# Fitting a minibinder to a YbjN domain-containing protein

The target, a YbjN domain-containing protein from Eubacteriales, posed a problem of mixed chemistry. Its site combined hydrophobic side chains on strands and loops with arginine, lysine and several acidic residues. A binder had to cover the greasy surface while leaving charged and polar groups either paired or exposed to water.

Target sequence: MSYMMKKSRVLQALEEIGLRQIFEITNETSNGVLIQCEQTMGNGKCVISLELNDRPFSCIYYSLGKLTNLGKKDNMIELFNSFNEDNVLLKFYLDSNNCIMAMVTYIATEDEFNGDSYSSLIVPAFKSIEDNYYSKIMRVMWS

Starting binder, 69 residues: MRRIEGHATTEEGRKRPLTRAQLHDIFVDLLQQSDDEAEERAIVKLFHRLVDGGIVVTFNELVELLDAL

Predicted complex (target, then binder):
């Protein structure tokens, strides 16, 4: 019940703010749904993933691509630690495939889940990554 | 002791006000580990009370609040 109600509310909110057309359902199971789009950031791509599940939290993931030079891994993790120390909105990490990730977590029970509130996080988080973090990440990537 | 000990490993750290980022991390960790719906609801309720109320707590104070659930 929880993820399907979240799905309905988020899709409706995306319609109301004019973003529904760029998002695609790319995976759905009995326990959750993944709704994704791809946007340009700097000279690269950012994959935005809306993960809606049966849990009392819902994540938005921002993939900035793979860290191909693993010699930079320790420096990148150190950079992420500095970002994450005081950042409420975004958490930066490397996933198990060494993809550079940022994540937003929306905490709410199904009764409290607000599709407009969840969906309102998407663009400000994207812009924050683009404006405040992306160039620093790329400097570590290319140094 | 709750499943959150890793979020404050020193005595001084446990007495300092938690940042909002630290609070967020702790609550996500708690919810990921919870397997009881009533517990999950209580944890989410506490989270919103602290965040919406602008209530700043230390790690030790948060442990007391969680123990009271």
């Amino acid at each position: 019940m929880s993820y399907m109600m979240k799905k309905s509310r988020v899709l409706q909110a995306l319609e109301e703010i004019g973003l529904r057309q760029i998002f695609e359902i790319t995976n759905e199971t009995s326990n959750g749904v993944l709704i994704q789009c791809e946007q340009t950031m700097g000279n690269g791509k950012c994959v935005i993933s809306l993960e809606l599940n049966d849990r009392p939290f819902s994540c938005i993931y921002y993939s900035l691509g793979k860290l191909t030079n693993l010699g930079k891994k320790d420096n990148m993790i150190e950079l992420f630690n500095s970002f994450n120390e005081d950042n409420v909105l975004l958490k930066f990490y490397l996933d198990s495939n060494n993809c550079i990730m940022a994540m937003v977590t929306y905490i709410a029970t199904e009764d409290e889940f607000n599709g407009d509130s969840y969906s309102s996080l998407i663009v400000p988080a994207f812009k924050s990554i683009e404006d405040n973090y992306y160039s620093k990440i790329m400097r570590v990537m290319w140094s | 002791m709750r499943r959150i000990e890793g979020h404050a490993t020193t005595e001084e750290g446990r007495k300092r006000p938690l940042t909002r980022a630290q609070l967020h991390d702790i609550f996500v960790d708690l919810l990921q580990q919870s397997d009881d719906e009533a517990e999950e609801r209580a944890i989410v309720k506490l989270f919103h009370r602290l965040v919406d109320g602008g209530i700043v707590v230390t790690f030790n104070e948060l442990v007391e609040l969680l123990d009271a659930l």

The binder met this site mainly through its second and third helices. Every structure and every verdict on binding here came from computation, not measurement. Each variant was made from the best design so far and compared with it, and all mutations were in the binder.

1. The first variant combined V28F, Q32E, R41H and V44Y. In helix 2, V28 had rested on target T105 and Q32 on target F57. In helix 3, R41 had formed a salt bridge with target D111, and V44 had nestled among target P56, I107, A108 and T109. The set was computed to be unfavorable and was dropped. No reliable bound arrangement emerged. Aromatic rings may have crowded spaces that suited valine, but no single mutation could be blamed.

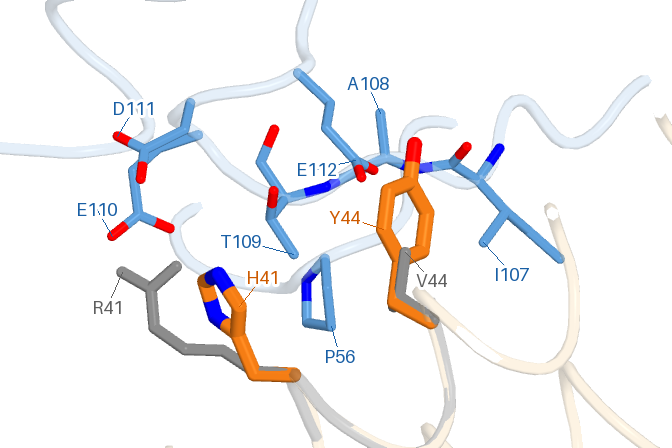
V44Y and R41H are laid onto the earlier design's pose, with old side chains gray, new ones orange, and target residues, including P56, I107, T109 and D111, blue. Each close-up shows one of several predicted models, with close polar atoms joined by dashes; only those that persist from model to model count as bonds in the text.

2. Q32D and H48N altered the glutamine lying against target F57 and a helix 3 histidine that hydrogen-bonded to target E112 and the backbone of target I107. This pair was computed to be unfavorable, so the starting design stayed. The binder could not be placed with confidence. Both new side chains were shorter and may have fallen short of their partners.

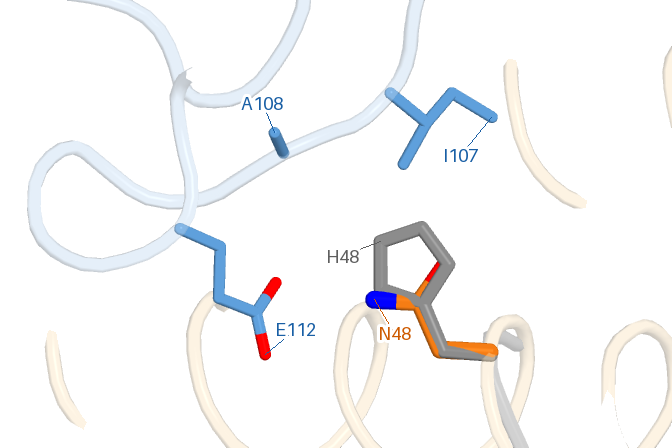
H48N is overlaid on the earlier design's pose beside target I107, A108 and E112.

3. H24V and Q32N both lay in helix 2, where H24 had touched target T105 and Q32 target F57. Computed to be favorable, they were carried forward. V24 and N32 kept those partners, and N32 added a hydrogen bond to target R55. Nearby, binder V28 shifted from target T105 to F57 and binder D25 settled against target K91, while binder A21 and L31 lost touch with target D86 and I107, respectively. The smaller side chains may have let the helix reseat, although their contributions were not separated.

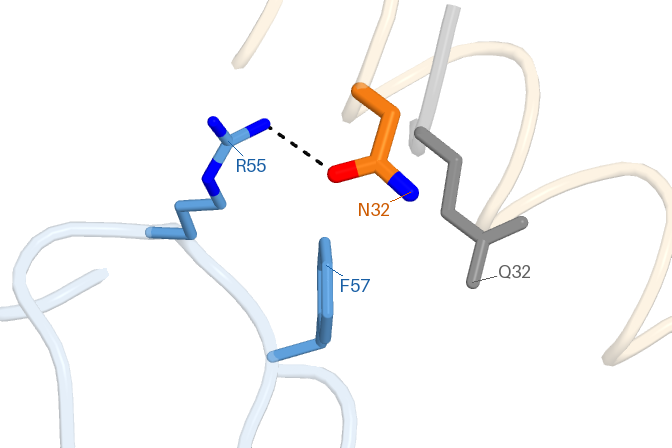
Q32N is shown with target R55 and F57.

4. N32M replaced the asparagine that hydrogen-bonded to target R55 and leaned on target F57. The computed effect was essentially neutral, and N32 was retained. Methionine still met F57 and made a backbone hydrogen bond with R55, which suggested that a side-chain amide was dispensable here.

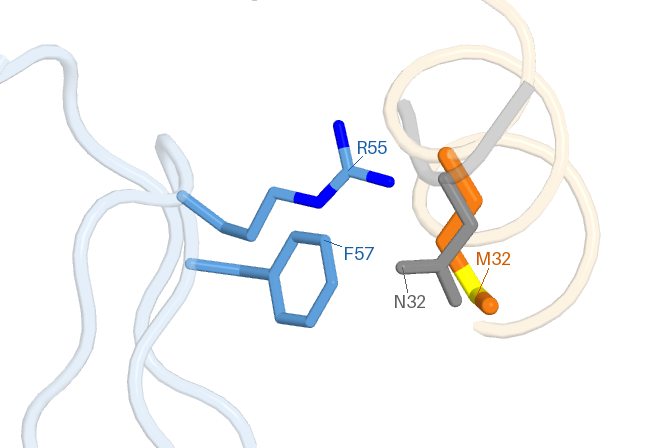
N32M appears beside target R55 and F57.

5. L31M and E40G changed a helix 2 leucine that covered target P56 and F57 and a helix 3 glutamate that also lay against P56. Together they were computed to be strongly unfavorable and were discarded. The model gave no dependable complex. Glycine offers no side chain for packing and tends to loosen helices, while methionine is more flexible than leucine, so either could have unsettled this patch.

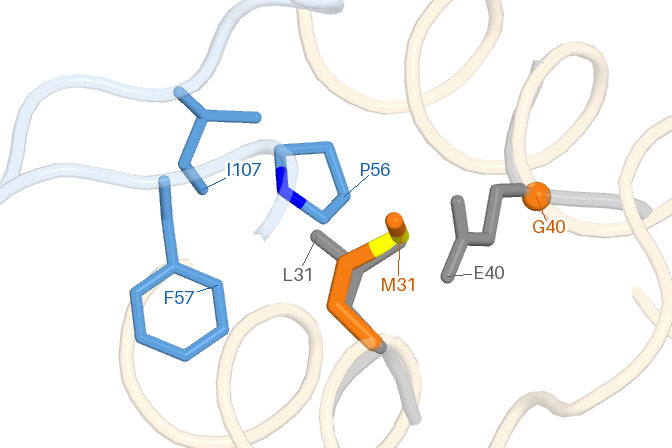
L31M and E40G are superimposed on the earlier design's pose near target P56, F57 and I107.

6. R20H exchanged an arginine early in helix 2 that had rested against target V88. This mutation was computed to be favorable and joined the best design so far. Histidine preserved the packing and added a hydrogen bond to the V88 backbone, while binder A21 came against target K91. A compact ring may have presented a polar group to this target loop more readily than a long, mobile arginine.

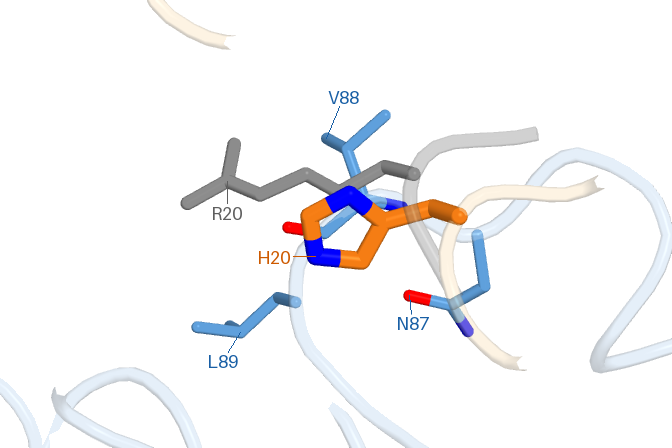
R20H is drawn with target N87, V88 and L89.

7. G13E and H20Y paired a helix 1 position lacking any lasting target contact with the histidine that packed against and hydrogen-bonded to target V88. The variant was computed to be unfavorable and was set aside. Y20 touched target V88 and L89, and binder A21 reached target N84, but the hydrogen bond disappeared. Extra packing perhaps failed to repay that loss, though E13, still off the interface, could also have mattered.

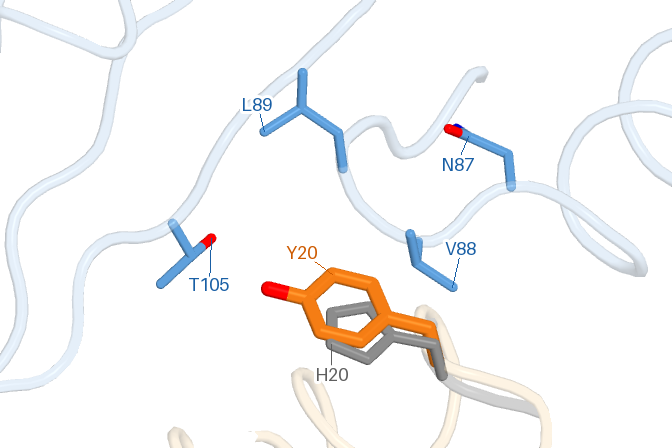
H20Y is shown among target N87, V88, L89 and T105.

8. V24L added one carbon to the helix 2 side chain sitting on target T105. The change was computed to be highly unfavorable, and valine stayed. Leucine still touched T105, but binder A21 lost its contact with target K91. The likeliest reading was a tight space, in which leucine's longer, differently branched shape nudged the helix out of position.

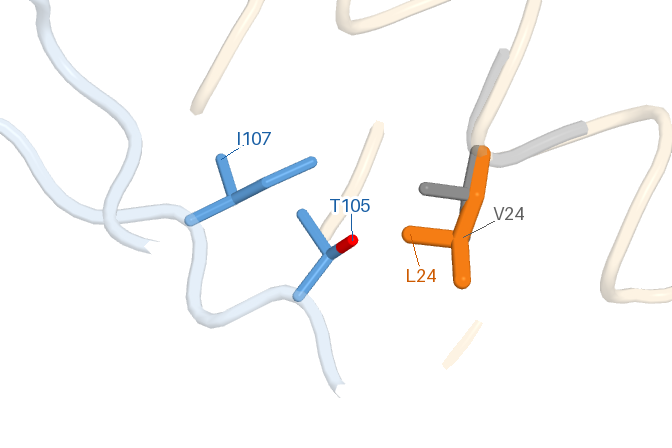
V24L appears with target T105 and I107.

9. A21Q, L31Y, R41Y and F47W spanned both interface helices. A21 had touched target K91, L31 target P56 and F57, and F47 target I107, while R41 had paired with target D111. Computed to be strongly unfavorable, the combination was abandoned. Its position on the target was uncertain. Added bulk and the loss of arginine's charge were both plausible causes.

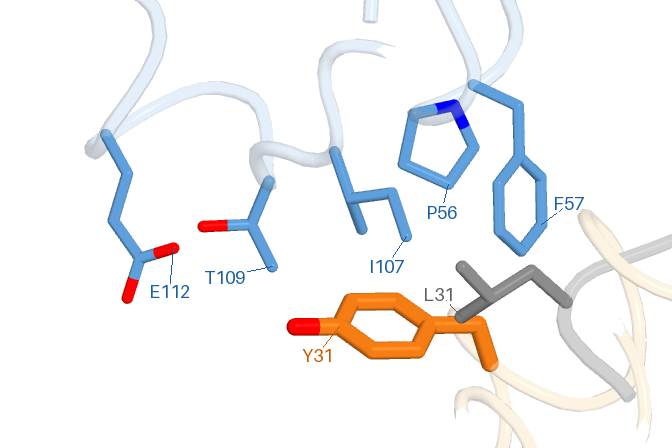
L31Y is pictured with target P56, F57, I107, T109 and E112.

10. H7W placed tryptophan in a binder loop where histidine had made no persistent contact with the target. It was computed to be unfavorable and was not kept. Tryptophan found no steady partner either, so the contacts did not explain the result.

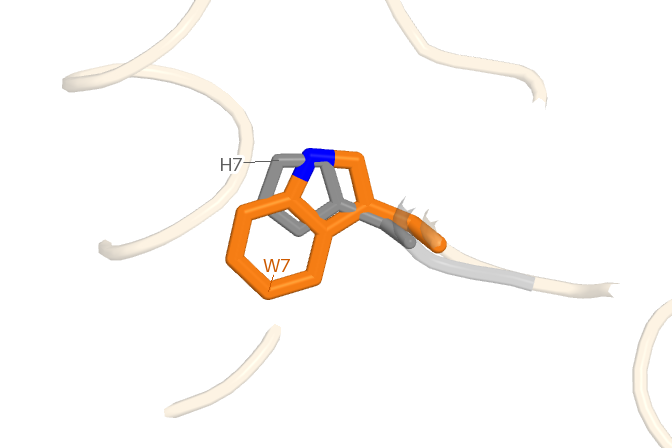
H7W is shown with no target residue near enough to draw.

11. T19H, N32W, R41S and F47M came together. Loop residue T19 had lain against target E85, N32 against target F57 and F47 against target I107, and R41 had bridged to target D111. This variant was computed to be very unfavorable and went no further. No trustworthy placement was found. Serine could not replace the salt bridge, and tryptophan may have been too large, but the mutations' effects remained entangled.

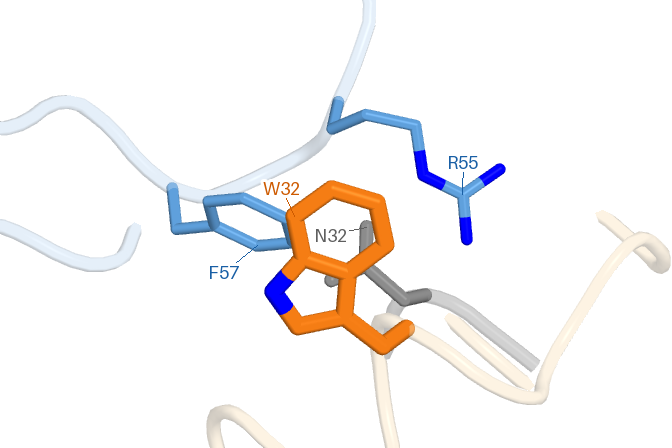
N32W is drawn beside target R55 and F57.

12. H48N and V51T both fell in helix 3, where H48 had hydrogen-bonded to the backbone of target I107 and V51 had no regular target partner. The pair was computed to be unfavorable and was left behind. N48 only grazed target I107 and E112, and T51 stayed unengaged. Asparagine was probably too short to preserve the bond, although an effect of T51 could not be excluded.

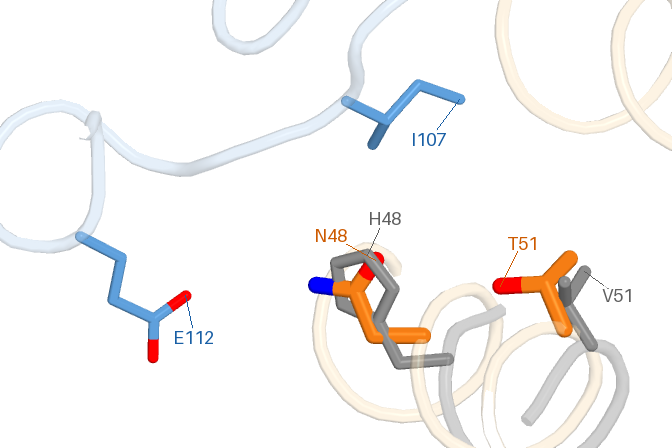
H48N and V51T appear with target I107 and E112.

13. D25W and R41H replaced the helix 2 aspartate paired with target K91 and the helix 3 arginine paired with target D111. The result was computed to be strongly unfavorable, so both charged residues stayed. The binder had no convincing docked position. Losing charge complementarity was a reasonable explanation, since tryptophan is neutral and histidine mostly so, but tryptophan's bulk was another.

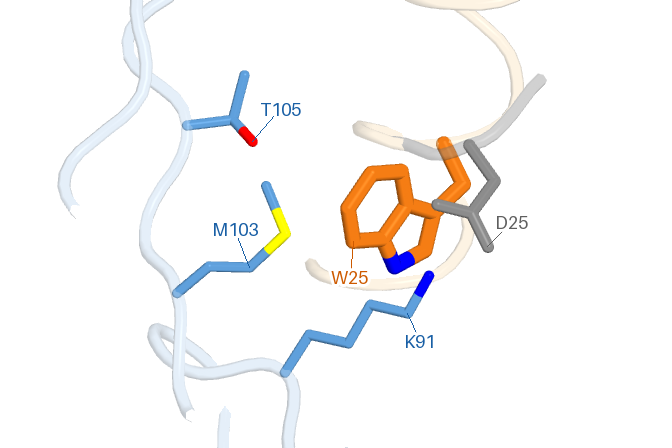
D25W is shown near target K91, M103 and T105.

14. L31Y, now alone, changed the leucine lying over target P56 and F57. It was computed to be highly unfavorable and was rejected. No reliable complex was predicted, suggesting that this patch could not accommodate a larger, rigid ring with a polar tip. This mutation might by itself have accounted for the outcome of variant 9.

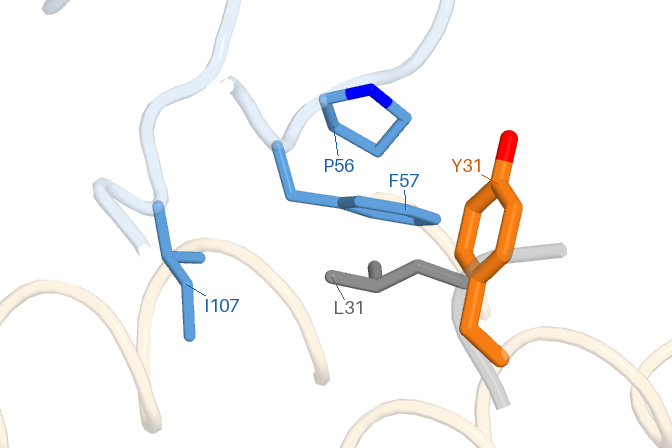
L31Y is displayed against target P56, F57 and I107.

15. H48I put a hydrocarbon side chain in place of the histidine bonded to the backbone of target I107. Computed to be very unfavorable, it left the best design so far unchanged. The bound geometry was unresolved. Isoleucine's side chain cannot hydrogen-bond, so this result and both asparagine variants pointed to a need for a polar group with histidine's reach.

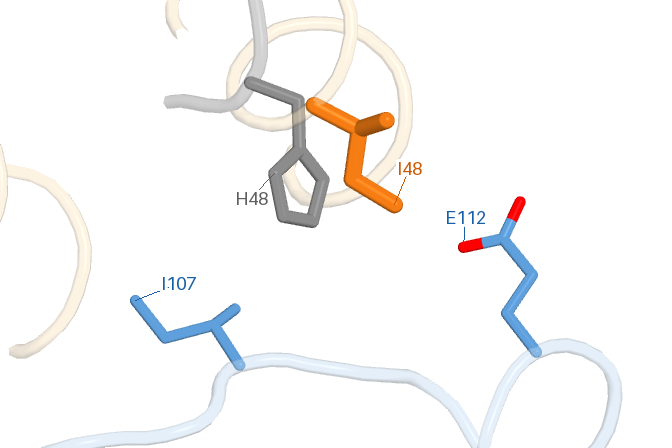
H48I is pictured beside target I107 and E112.

16. E11P and F27I changed a helix 1 glutamate with no sustained target contact and a helix 2 phenylalanine that only brushed target I107. They were computed to be favorable, and both were adopted. I27 packed against I107, while P11 remained off the interface. A closer fit between aliphatic side chains was the visible explanation, but proline might also have acted through the binder's fold.

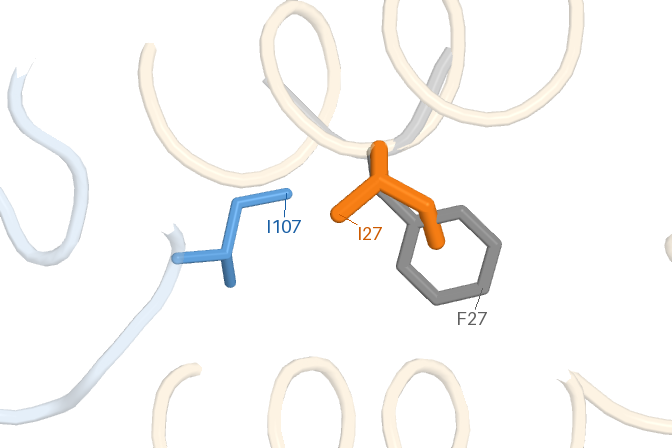
F27I is shown with target I107.

17. G6H, E40I, F47Y and R49E were made together. In helix 3, E40 had rested on target P56 and F47 on target I107, whereas R49 and loop residue G6 had no stable partners on the target. The combination was computed to be favorable and was kept. I40 and Y47 held the same partners, H6 and E49 stayed unengaged, and binder H20 lost its hydrogen bond to target V88. Isoleucine may have suited the nonpolar proline ring better than glutamate did, though no mutation was isolated.

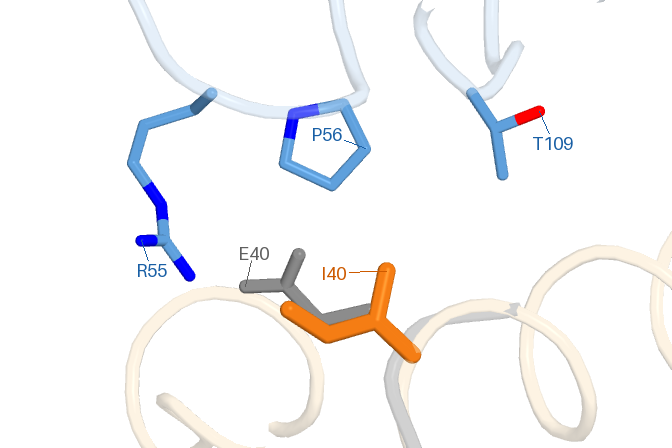
E40I appears with target R55, P56 and T109.

Variant 17 was the best design overall, and its predicted binding was far better than that of the start. It carried G6H, E11P, R20H, H24V, F27I, Q32N, E40I, F47Y and R49E.

Final binder sequence: MRRIEHHATTPEGRKRPLTHAQLVDIIVDLLNQSDDEAEIRAIVKLYHELVDGGIVVTFNELVELLDAL

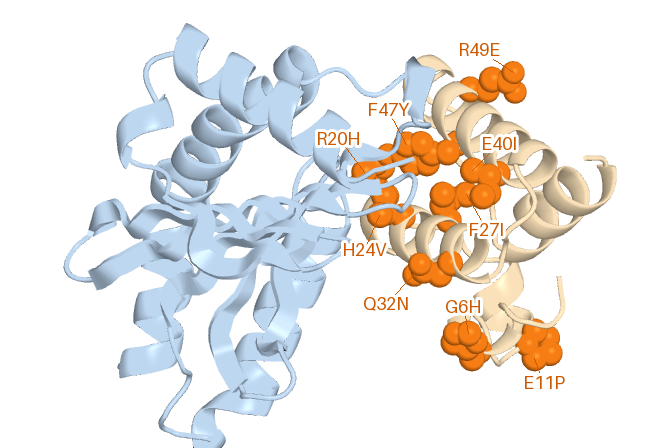
The whole final complex is shown with the target pale blue, the binder pale orange, and side chains that differ from the start as orange spheres.

The predictions favored a center of modestly sized nonpolar side chains: binder V24 on target T105, I27 and V44 on target I107, and V28, L31 and I40 around target P56 and F57. The evidence was clearest at binder positions 24 and 31, where single enlargements were strongly unfavorable. An aromatic phenylalanine or tyrosine at binder position 47 also covered target I107, while position 32 accepted asparagine or methionine against target F57.

Around that center, the predictions favored histidine at binder position 48, reaching the backbone of target I107, and at position 20, beside target V88, although the latter's hydrogen bond did not last. The preferred designs all kept salt bridges from binder D25 to target K91 and from binder R41 to target D111, but neither was tested alone. What the predictions argued against was leucine at binder position 24, tyrosine at 31, a nonpolar replacement at 48, and combinations that added bulk while removing those complementary charges.